Fitting a minibinder to an SCP2 domain

A protein surface that mixes oily side chains, exposed backbone and charges poses a chemical problem: a binder must cover the oily parts without stranding polar groups away from water. The site considered here is such a surface, on an SCP2 domain-containing protein from Candidatus Lokiarchaeota. All structures and binding outcomes below are computed predictions, and none comes from an experiment.

The target sequence is: MAGQNPINLILEELDKNGKKFEYILDKILKAGVSIMNNTEELKEELIGFDDIYQTCIIDVNLSYWLEVSHGKLHYEKGVNPQALFKMVFSRDLFIKILKDEIGGADAFMKGKIKVEGSLSQGLRYIKLFRTFFKYLIKKNGLNYLTSI

The starting minibinder, 94 residues long, is: MSDDDDYPVIIVVEGVSDEDSDSDNFRPTPEEPETRVVKDEDGNDVELVKLPIKIEDDNGNEYNFRVIYNKPIGKPPGSEKIAEQLVEFFRAMR

Co-folded model of the target and the binder:
Amino acid sequence: MAGQNPINLILEELDKNGKKFEYILDKILKAGVSIMNNTEELKEELIGFDDIYQTCIIDVNLSYWLEVSHGKLHYEKGVNPQALFKMVFSRDLFIKILKDEIGGADAFMKGKIKVEGSLSQGLRYIKLFRTFFKYLIKKNGLNYLTSI
Amino acid sequence: MSDDDDYPVIIVVEGVSDEDSDSDNFRPTPEEPETRVVKDEDGNDVELVKLPIKIEDDNGNEYNFRVIYNKPIGKPPGSEKIAEQLVEFFRAMR
């Protein structure tokens, strides 16, 4: 409990309060974008990732997209019709995947994640998603979230 | 023309009997696609493809998918490439 992974504290708050889900997720996404844009080593990792990556969390009517452009990330709420690939989650599934309580692959194989569009962009989506949370954890993302 | 031969797909997951896979190795087997000529959103003739793909792991578990997409008339269905992409996508989610 005390001294656990700092991201787990944020994920527990995300899980605990359904009315604050959108607000907390917005803070997580903004913090993660800021961290990634200020991490020099990521510019090389994001070469070839210029694209628009759509996420939909259908049961709470929440969508957002991430754009990579020339090594920089941008986050917006909503649906971008130019996105060639989207992943569709329920709120509870999204949280369980982030908490590592269910594997993303297993959820997909059981039909719990809807996947539509270009599969080659899908590979980049997954790498971007993992890189995003890796750096959120590695760069002490909790300190970033508490200061925003 | 499709960007890098990437057709937008809809993936339908069909019956899965087992819970979790511990395997890191997955072998895709695309089966014979079903095709028919249909109209796209712009009224142009395209081929609607329904491509069954079985993925097997080292433990004998089977995962069955049906991948649905439109392709230009006369172009090959790209079954092996799509099957490889699906395995890579699944592995990336591990």

The binder meets the target with a helix, two strands and several loops. Each round makes two replacements in the binder and compares the result with the baseline, the best design so far. Replacements carry forward only when a variant becomes the new baseline.

Q: What do Val16→Glu and Leu86→Arg do in round 1?

A: The variant is predicted to bind far more weakly. In the baseline, loop residue Val16 grazes target Met109, and Leu86 in the helix rests against target Phe108. The variant has no reliable placement on the target. Burying a charge beside Phe108 is a plausible cause, though either replacement could contribute.

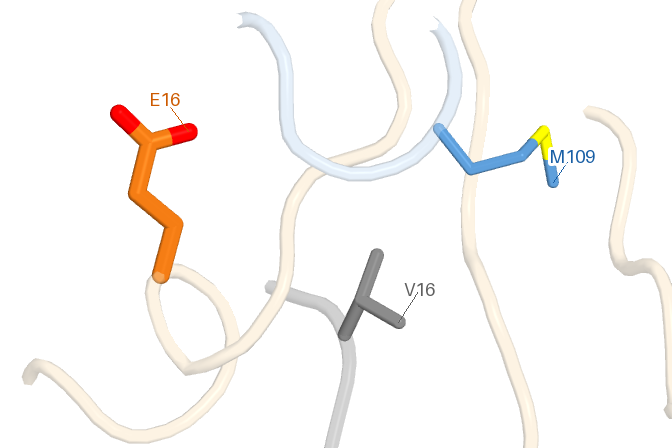
Val16→Glu near target Met109, with the variant overlaid on the baseline pose, the old side chain gray, the new one orange and target residues blue. Here and below, any dashes link polar atoms that lie close in one sampled model; the discussion ignores those that don't recur across predictions.

Q: How does round 2 fare with Val9→Ile and Met93→Phe?

A: It underperforms in silico. Loop residue Val9 touches target Leu119 and shares a backbone hydrogen bond with Gly117. Ile9 keeps neither contact, and the binder's nearby Asp6 and Pro8 also let go. In the helix, Phe93 retains methionine's packing and adds target Ile113, but loses a backbone hydrogen bond to Arg130. The detached loop may cost more than the ring adds.

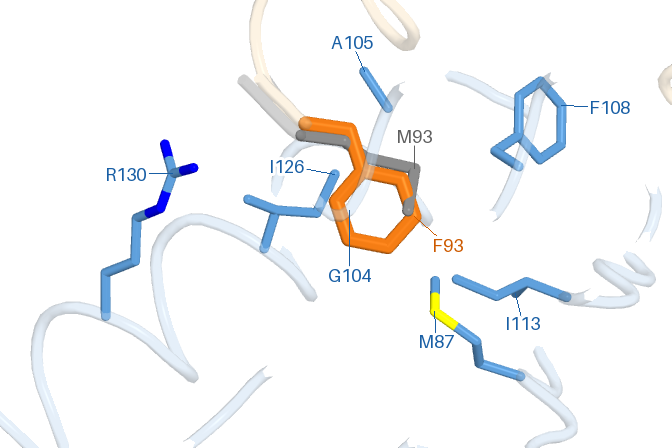
Met93→Phe among target Met87, Ala105, Phe108, Ile113, Ile126 and Arg130.

Q: What follows from Pro8→Glu and Glu19→Gly in round 3?

A: The pair is predicted to be harmless, with no gain, so the baseline stays. Glu8 lies against target Gly117 as proline does, and position 19 only skims target Lys110 before and after. Neither loop contact seems to need its original side chain.

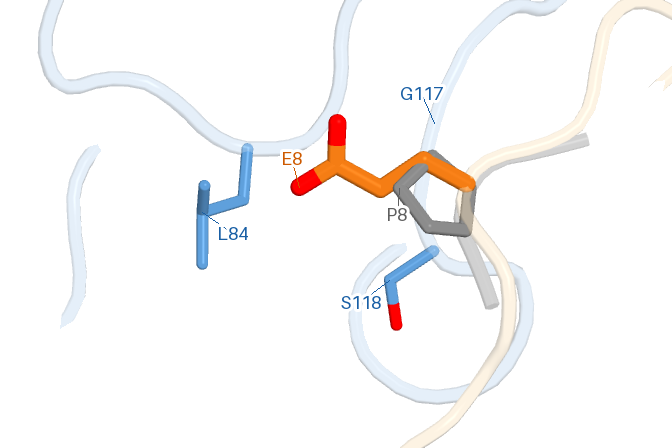
Pro8→Glu beside target Leu84, Gly117 and Ser118.

Q: Round 4 combines Phe65→Leu with Met93→Tyr. What happens?

A: The modelled interface deteriorates sharply. Strand residue Phe65 normally meets target Phe108, while Met93 nestles among target Met87, Gly104, Ala105, Phe108 and Ile126. Tyrosine's bulk and hydroxyl may suit that nonpolar pocket poorly, but no dependable complex emerges, and the two effects cannot be separated.

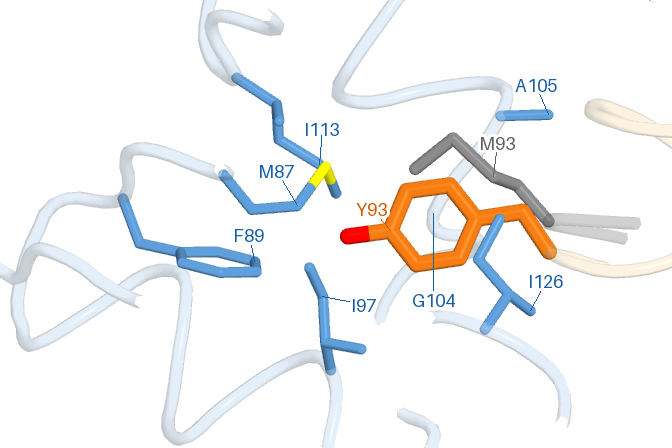
Met93→Tyr with target Met87, Phe89, Ile97, Ala105, Ile113 and Ile126.

Q: What is the effect of Asp6→Glu and Met93→Val in round 5?

A: This design is predicted to bind more weakly. Glu6 keeps the loop's hydrogen bonds to target Ser118 and Ser120 and adds others to the backbone of Leu119 and Ser120. Val93, however, loses target Met87 and the backbone bond to Arg130, while binder Phe90 shifts from target Ala105 to Phe108. The short, branched valine probably underfills the pocket.

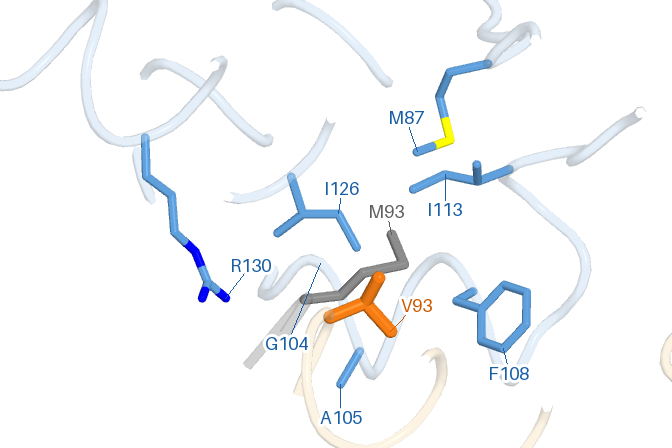
Met93→Val among target Met87, Ala105, Phe108, Ile126 and Arg130.

Q: Where do Phe65→Leu and Leu86→Trp take round 6?

A: Together they are predicted to be severely damaging. Both original residues press on target Phe108, one from a strand and one from the helix, and the variant finds no convincing bound position. Shrinking one neighbour while enlarging the other may spoil the fit around that ring, even though both remain hydrophobic.

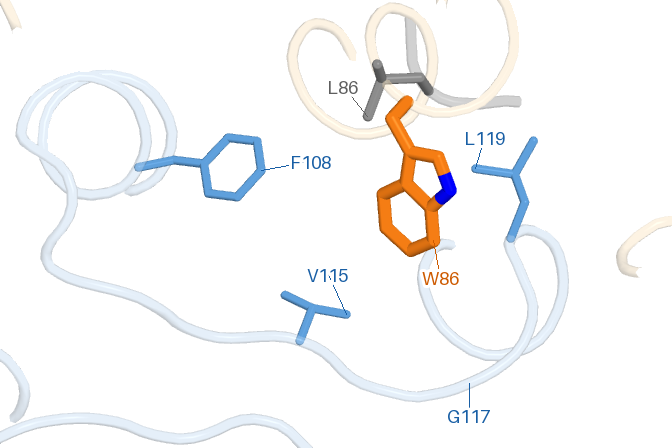
Leu86→Trp near target Phe108, Val115, Gly117 and Leu119.

Q: What about Glu19→Ser with Phe65→Gln in round 7?

A: The variant underperforms in silico by a wide margin. Its placement is uncertain, so new contacts cannot be read. Glu19 only brushes target Lys110, and its loss is tolerated in round 3. Suspicion therefore falls on Gln65, which puts a polar amide where a nonpolar ring meets target Phe108.

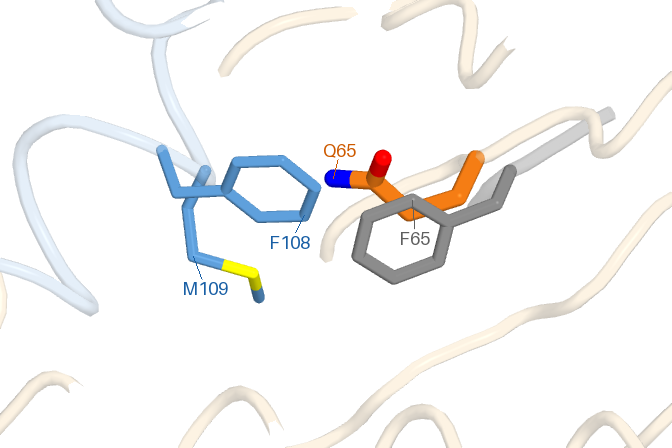
Phe65→Gln beside target Phe108 and Met109.

Q: How do Ile11→Val and Ala92→Phe affect round 8?

A: They are predicted to be harmful. Strand residue 11 keeps target Phe108, loses Leu119 and gains a backbone hydrogen bond with Val115. In the helix, Phe92 reaches beyond target Ile126 to Leu123 and Lys127. Binder Ile10 picks up target Glu116, but binder Phe89 also loses Leu119. Uncovering that leucine may outweigh the additions.

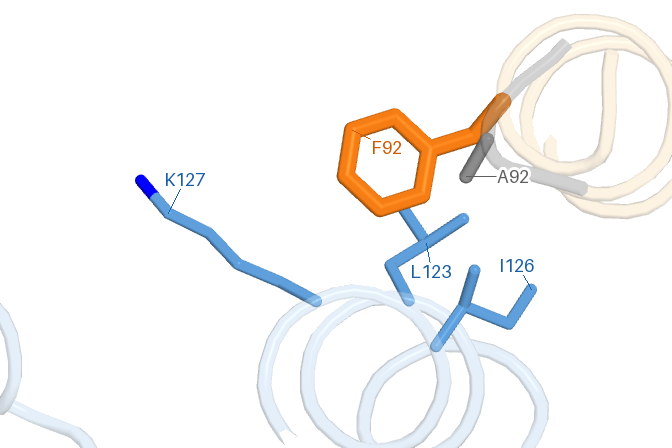
Ala92→Phe with target Leu123, Ile126 and Lys127.

Q: Round 9 pairs Asp6→Asn with Met93→Val. How does it compare?

A: It is predicted to bind much more weakly than the baseline, and no trustworthy pose results. The variant differs from round 5 only in having asparagine instead of glutamate at position 6, yet fares worse. Alongside Val93 at least, a carboxylate seems the better partner for the hydroxyls of target Ser118 and Ser120.

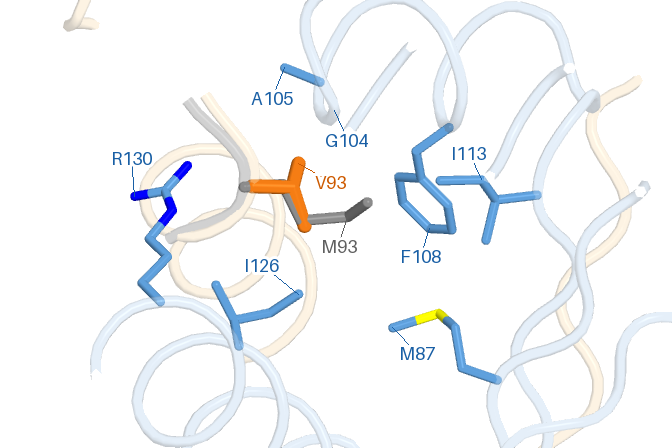
Met93→Val with target Met87, Gly104, Ala105, Phe108, Ile113 and Ile126.

Q: What comes of Val16→Ala and Arg94→Val in round 10?

A: The design outperforms the baseline in silico and takes its place. Ala16 still grazes target Met109. At the binder's end, Val94 keeps the contact with target Ala105 and the hydrogen bond to Arg130, which uses the binder's backbone. Binder Ile10 gains target Glu116, while binder Phe89 loses Leu119. These small shifts do not explain the gain.

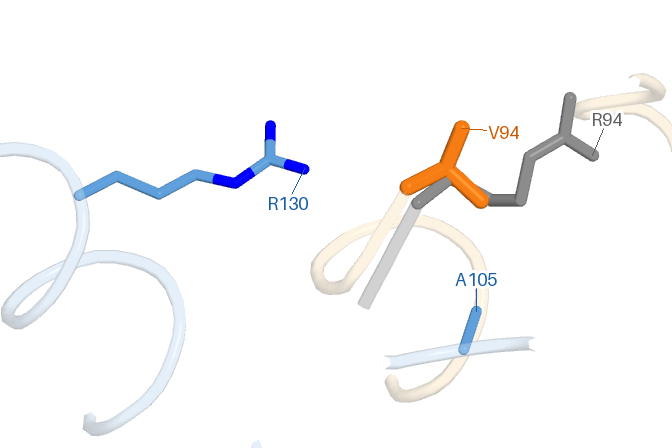
Arg94→Val beside target Ala105 and Arg130.

Q: What do Gln85→Leu and Phe90→Ile bring to round 11?

A: The modelled interface improves, and both helix replacements carry forward. Leu85 meets target Leu119 as glutamine does, but offers a wholly nonpolar side chain. Ile90 keeps target Met109 and adds Phe108, and binder Asp6 gains a hydrogen bond to the Leu119 backbone. Better hydrophobic matching is a likely reason, with the credit belonging to the pair.

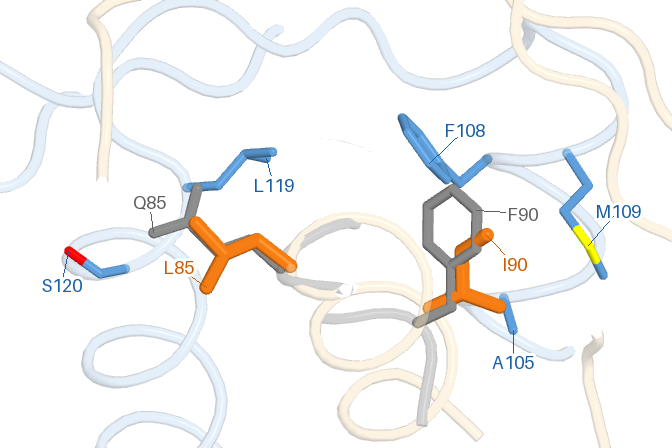
Phe90→Ile and Gln85→Leu with target Ala105, Phe108, Met109, Leu119 and Ser120.

Q: How does round 12 turn out with Ala92→Tyr and Met93→Leu?

A: The pair is predicted to be tolerated, scoring about level, and is not kept. Tyr92 adds contacts with target Leu123 and Lys127. Leu93 holds target Ala105, Phe108 and Ile126 but loses Gly104 and the backbone bond with Ala105, and binder Asp6 loses its bond to Leu119. Gains and losses may cancel.

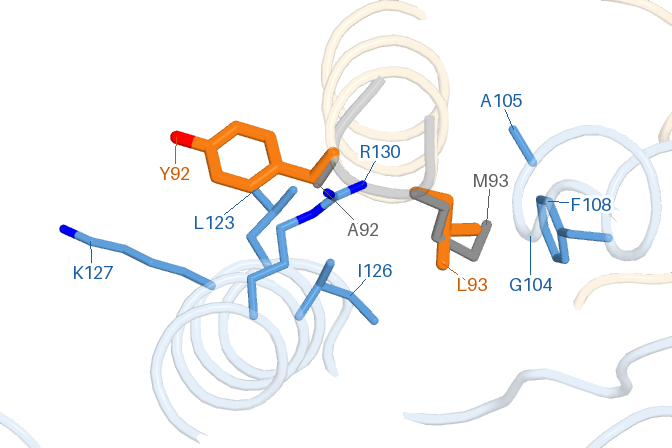
Met93→Leu and Ala92→Tyr with target Ala105, Phe108, Leu123, Ile126 and Lys127.

Q: And Asp18→Pro with Met93→Arg in round 13?

A: Binding is predicted to be far weaker. Loop position 18 goes from skimming target Lys110 to hydrogen bonding with it through the binder's backbone. Arg93, though, gives up methionine's packing against target Gly104, Ala105, Phe108 and Ile126, making only glancing contact with Ala105 and Arg130. A positive charge probably suits neither the oily pocket nor the neighbouring arginine.

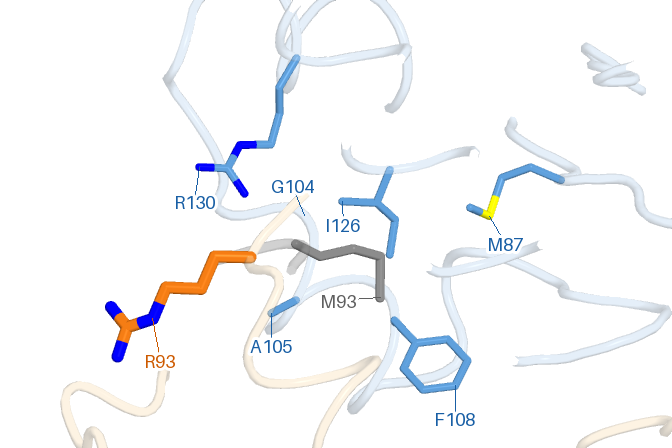
Met93→Arg near target Met87, Gly104, Ala105, Phe108, Ile126 and Arg130.

Q: What happens in round 14, with Asp6→Trp and Tyr63→Val?

A: The modelled interface deteriorates greatly, leaving no well-defined complex. In the baseline, Asp6 hydrogen bonds to target Ser118, Ser120 and the adjacent backbone, while strand residue Tyr63 covers target Met109. Tryptophan cannot accept those bonds as a carboxylate does, and valine has less reach than tyrosine. Either could be responsible.

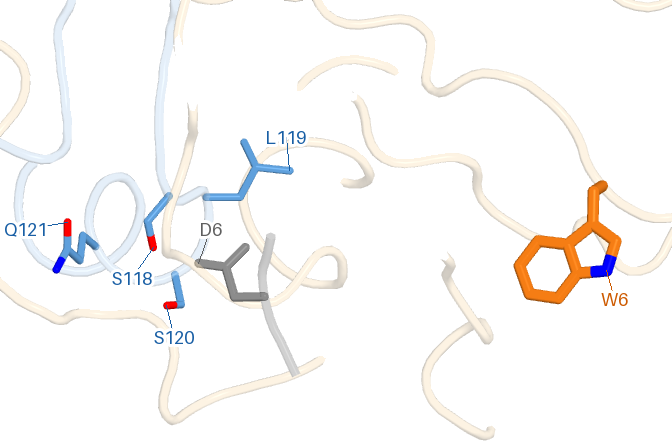
Asp6→Trp, with the variant overlaid on the baseline pose, near target Ser118, Leu119, Ser120 and Gln121.

Q: Round 15 makes Ile11→Val and Val94→Arg. What is the result?

A: The variant is predicted to bind more tightly and becomes the baseline. Val11 keeps target Phe108 but loses Leu119 and a backbone bond with Val115. The restored Arg94 adds contact with target Ala105, which Val94 lacks in the preceding baseline. Binder Asp20 gains target Asp106, and binder Asp6 loses its bond to Leu119. The contacts offer no clear explanation, and comparison with rounds 8 and 10 suggests that the accompanying residues matter.

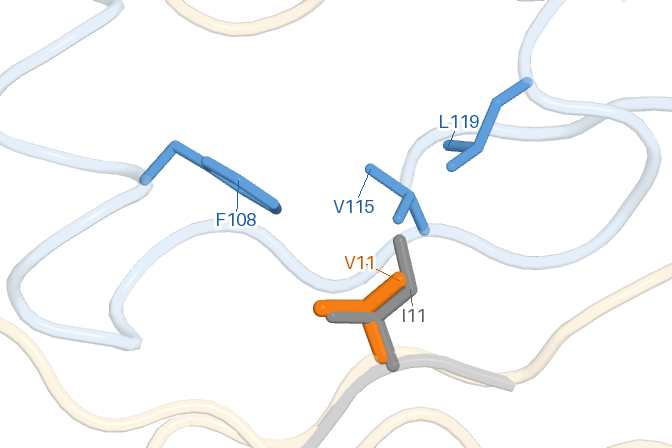
Ile11→Val beside target Phe108, Val115 and Leu119.

Q: How do Asp6→Leu and Val11→Arg play out in round 16?

A: They are predicted to be very harmful. Neither new residue holds on to the target, so the bonds to its Ser118 and Ser120 and this strand's contact with its Phe108 disappear. Binder Pro8, Ile10 and Val13 lose contacts too. Swapping polar and nonpolar character at both positions appears to peel this stretch away.

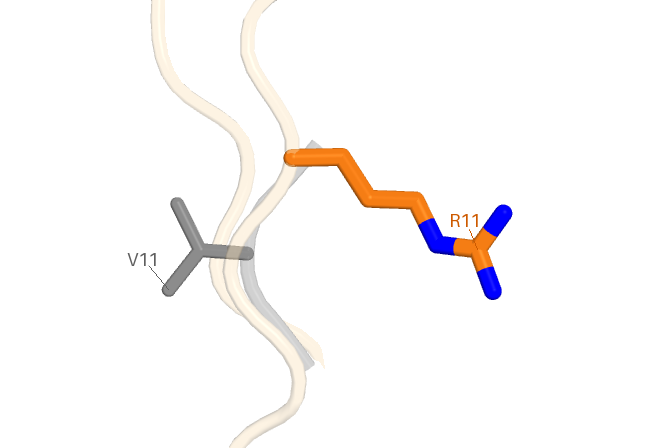
Val11→Arg, with the old binder overlaid on the new pose and no target residue near enough to draw.

Q: What do Phe26→Tyr and Phe65→Met do in round 17?

A: Predicted binding is essentially unchanged, and the baseline stays. Loop residue 26 still touches target Met109, Met65 preserves the contacts with target Phe108 and Met109, and binder Met93 gains a backbone bond with Ala105. Position 65 apparently needs no ring. Flexible, nonpolar methionine may fit where branched leucine and polar glutamine do not, although each comes with a second replacement.

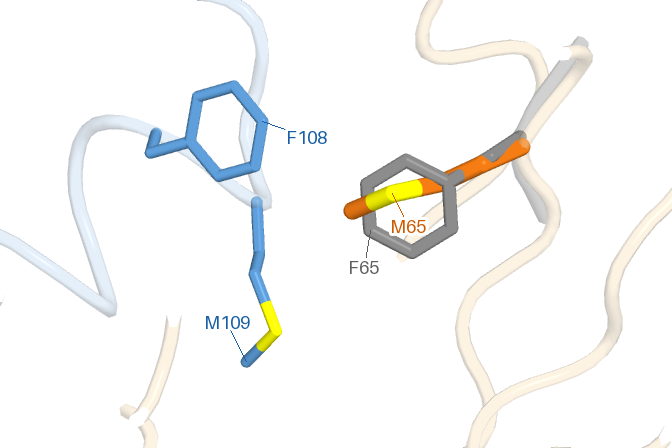
Phe65→Met beside target Phe108 and Met109.

Q: How does round 18 fare with Val13→Pro and Glu41→Lys?

A: It underperforms in silico. Strand residue 13 keeps target Gly111 but loses Met109, while loop residue 41 has no lasting target contact in either form. Proline is the likelier cause, since it lacks a backbone NH and can distort a strand.

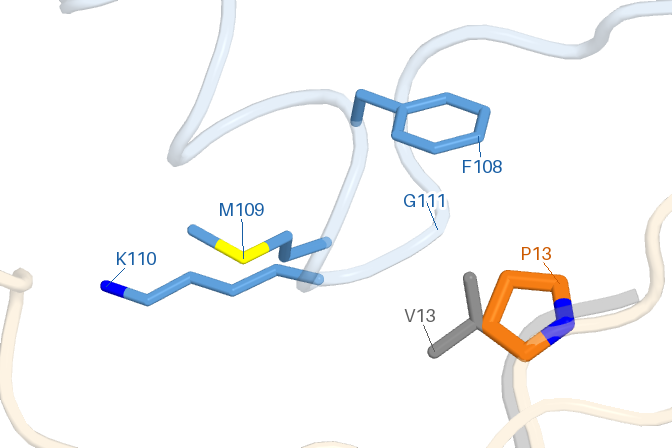
Val13→Pro near target Phe108, Met109, Lys110 and Gly111.

The best design overall comes from round 15 and is predicted to bind far more tightly than the start, with a confidently modelled interface. It carries Ile11→Val, Val16→Ala, Gln85→Leu and Phe90→Ile, with position 94 back at arginine.

Its sequence is: MSDDDDYPVIVVVEGASDEDSDSDNFRPTPEEPETRVVKDEDGNDVELVKLPIKIEDDNGNEYNFRVIYNKPIGKPPGSEKIAELLVEFIRAMR

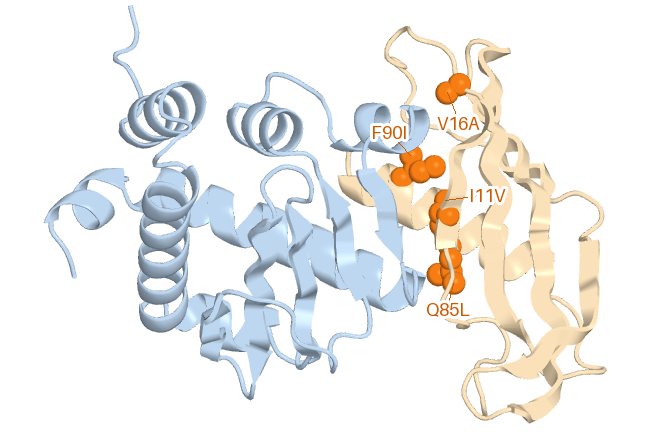
The whole final complex, with the target pale blue, the binder pale orange and side chains that differ from the start as orange spheres.

The predictions favor a binder that surrounds target Phe108 and Met109 with nonpolar side chains, here at positions 11, 13, 26, 63, 65, 86 and 90. Phenylalanine or methionine serves at 65. Along the helix, binder Leu85 covers target Leu119, and binder Phe89, never replaced, spans a broad patch including target Met87, Phe108, Val115 and Ile126. Position 93 suits methionine in the pocket by target Ala105, with leucine tolerated alongside Tyr92.

At the rim, the predictions favor an acidic residue at binder position 6, facing target Ser118 and Ser120. The best model also has backbone hydrogen bonds from binder Val9 to target Gly117 and from the binder's end to target Arg130, plus a salt bridge from binder Asp20 to target Lys110. With the caution that replacements come in pairs, the predictions argue against charges at 11, 86 and 93, a polar side chain at 65, valine or aromatic rings at 93, and proline at 13.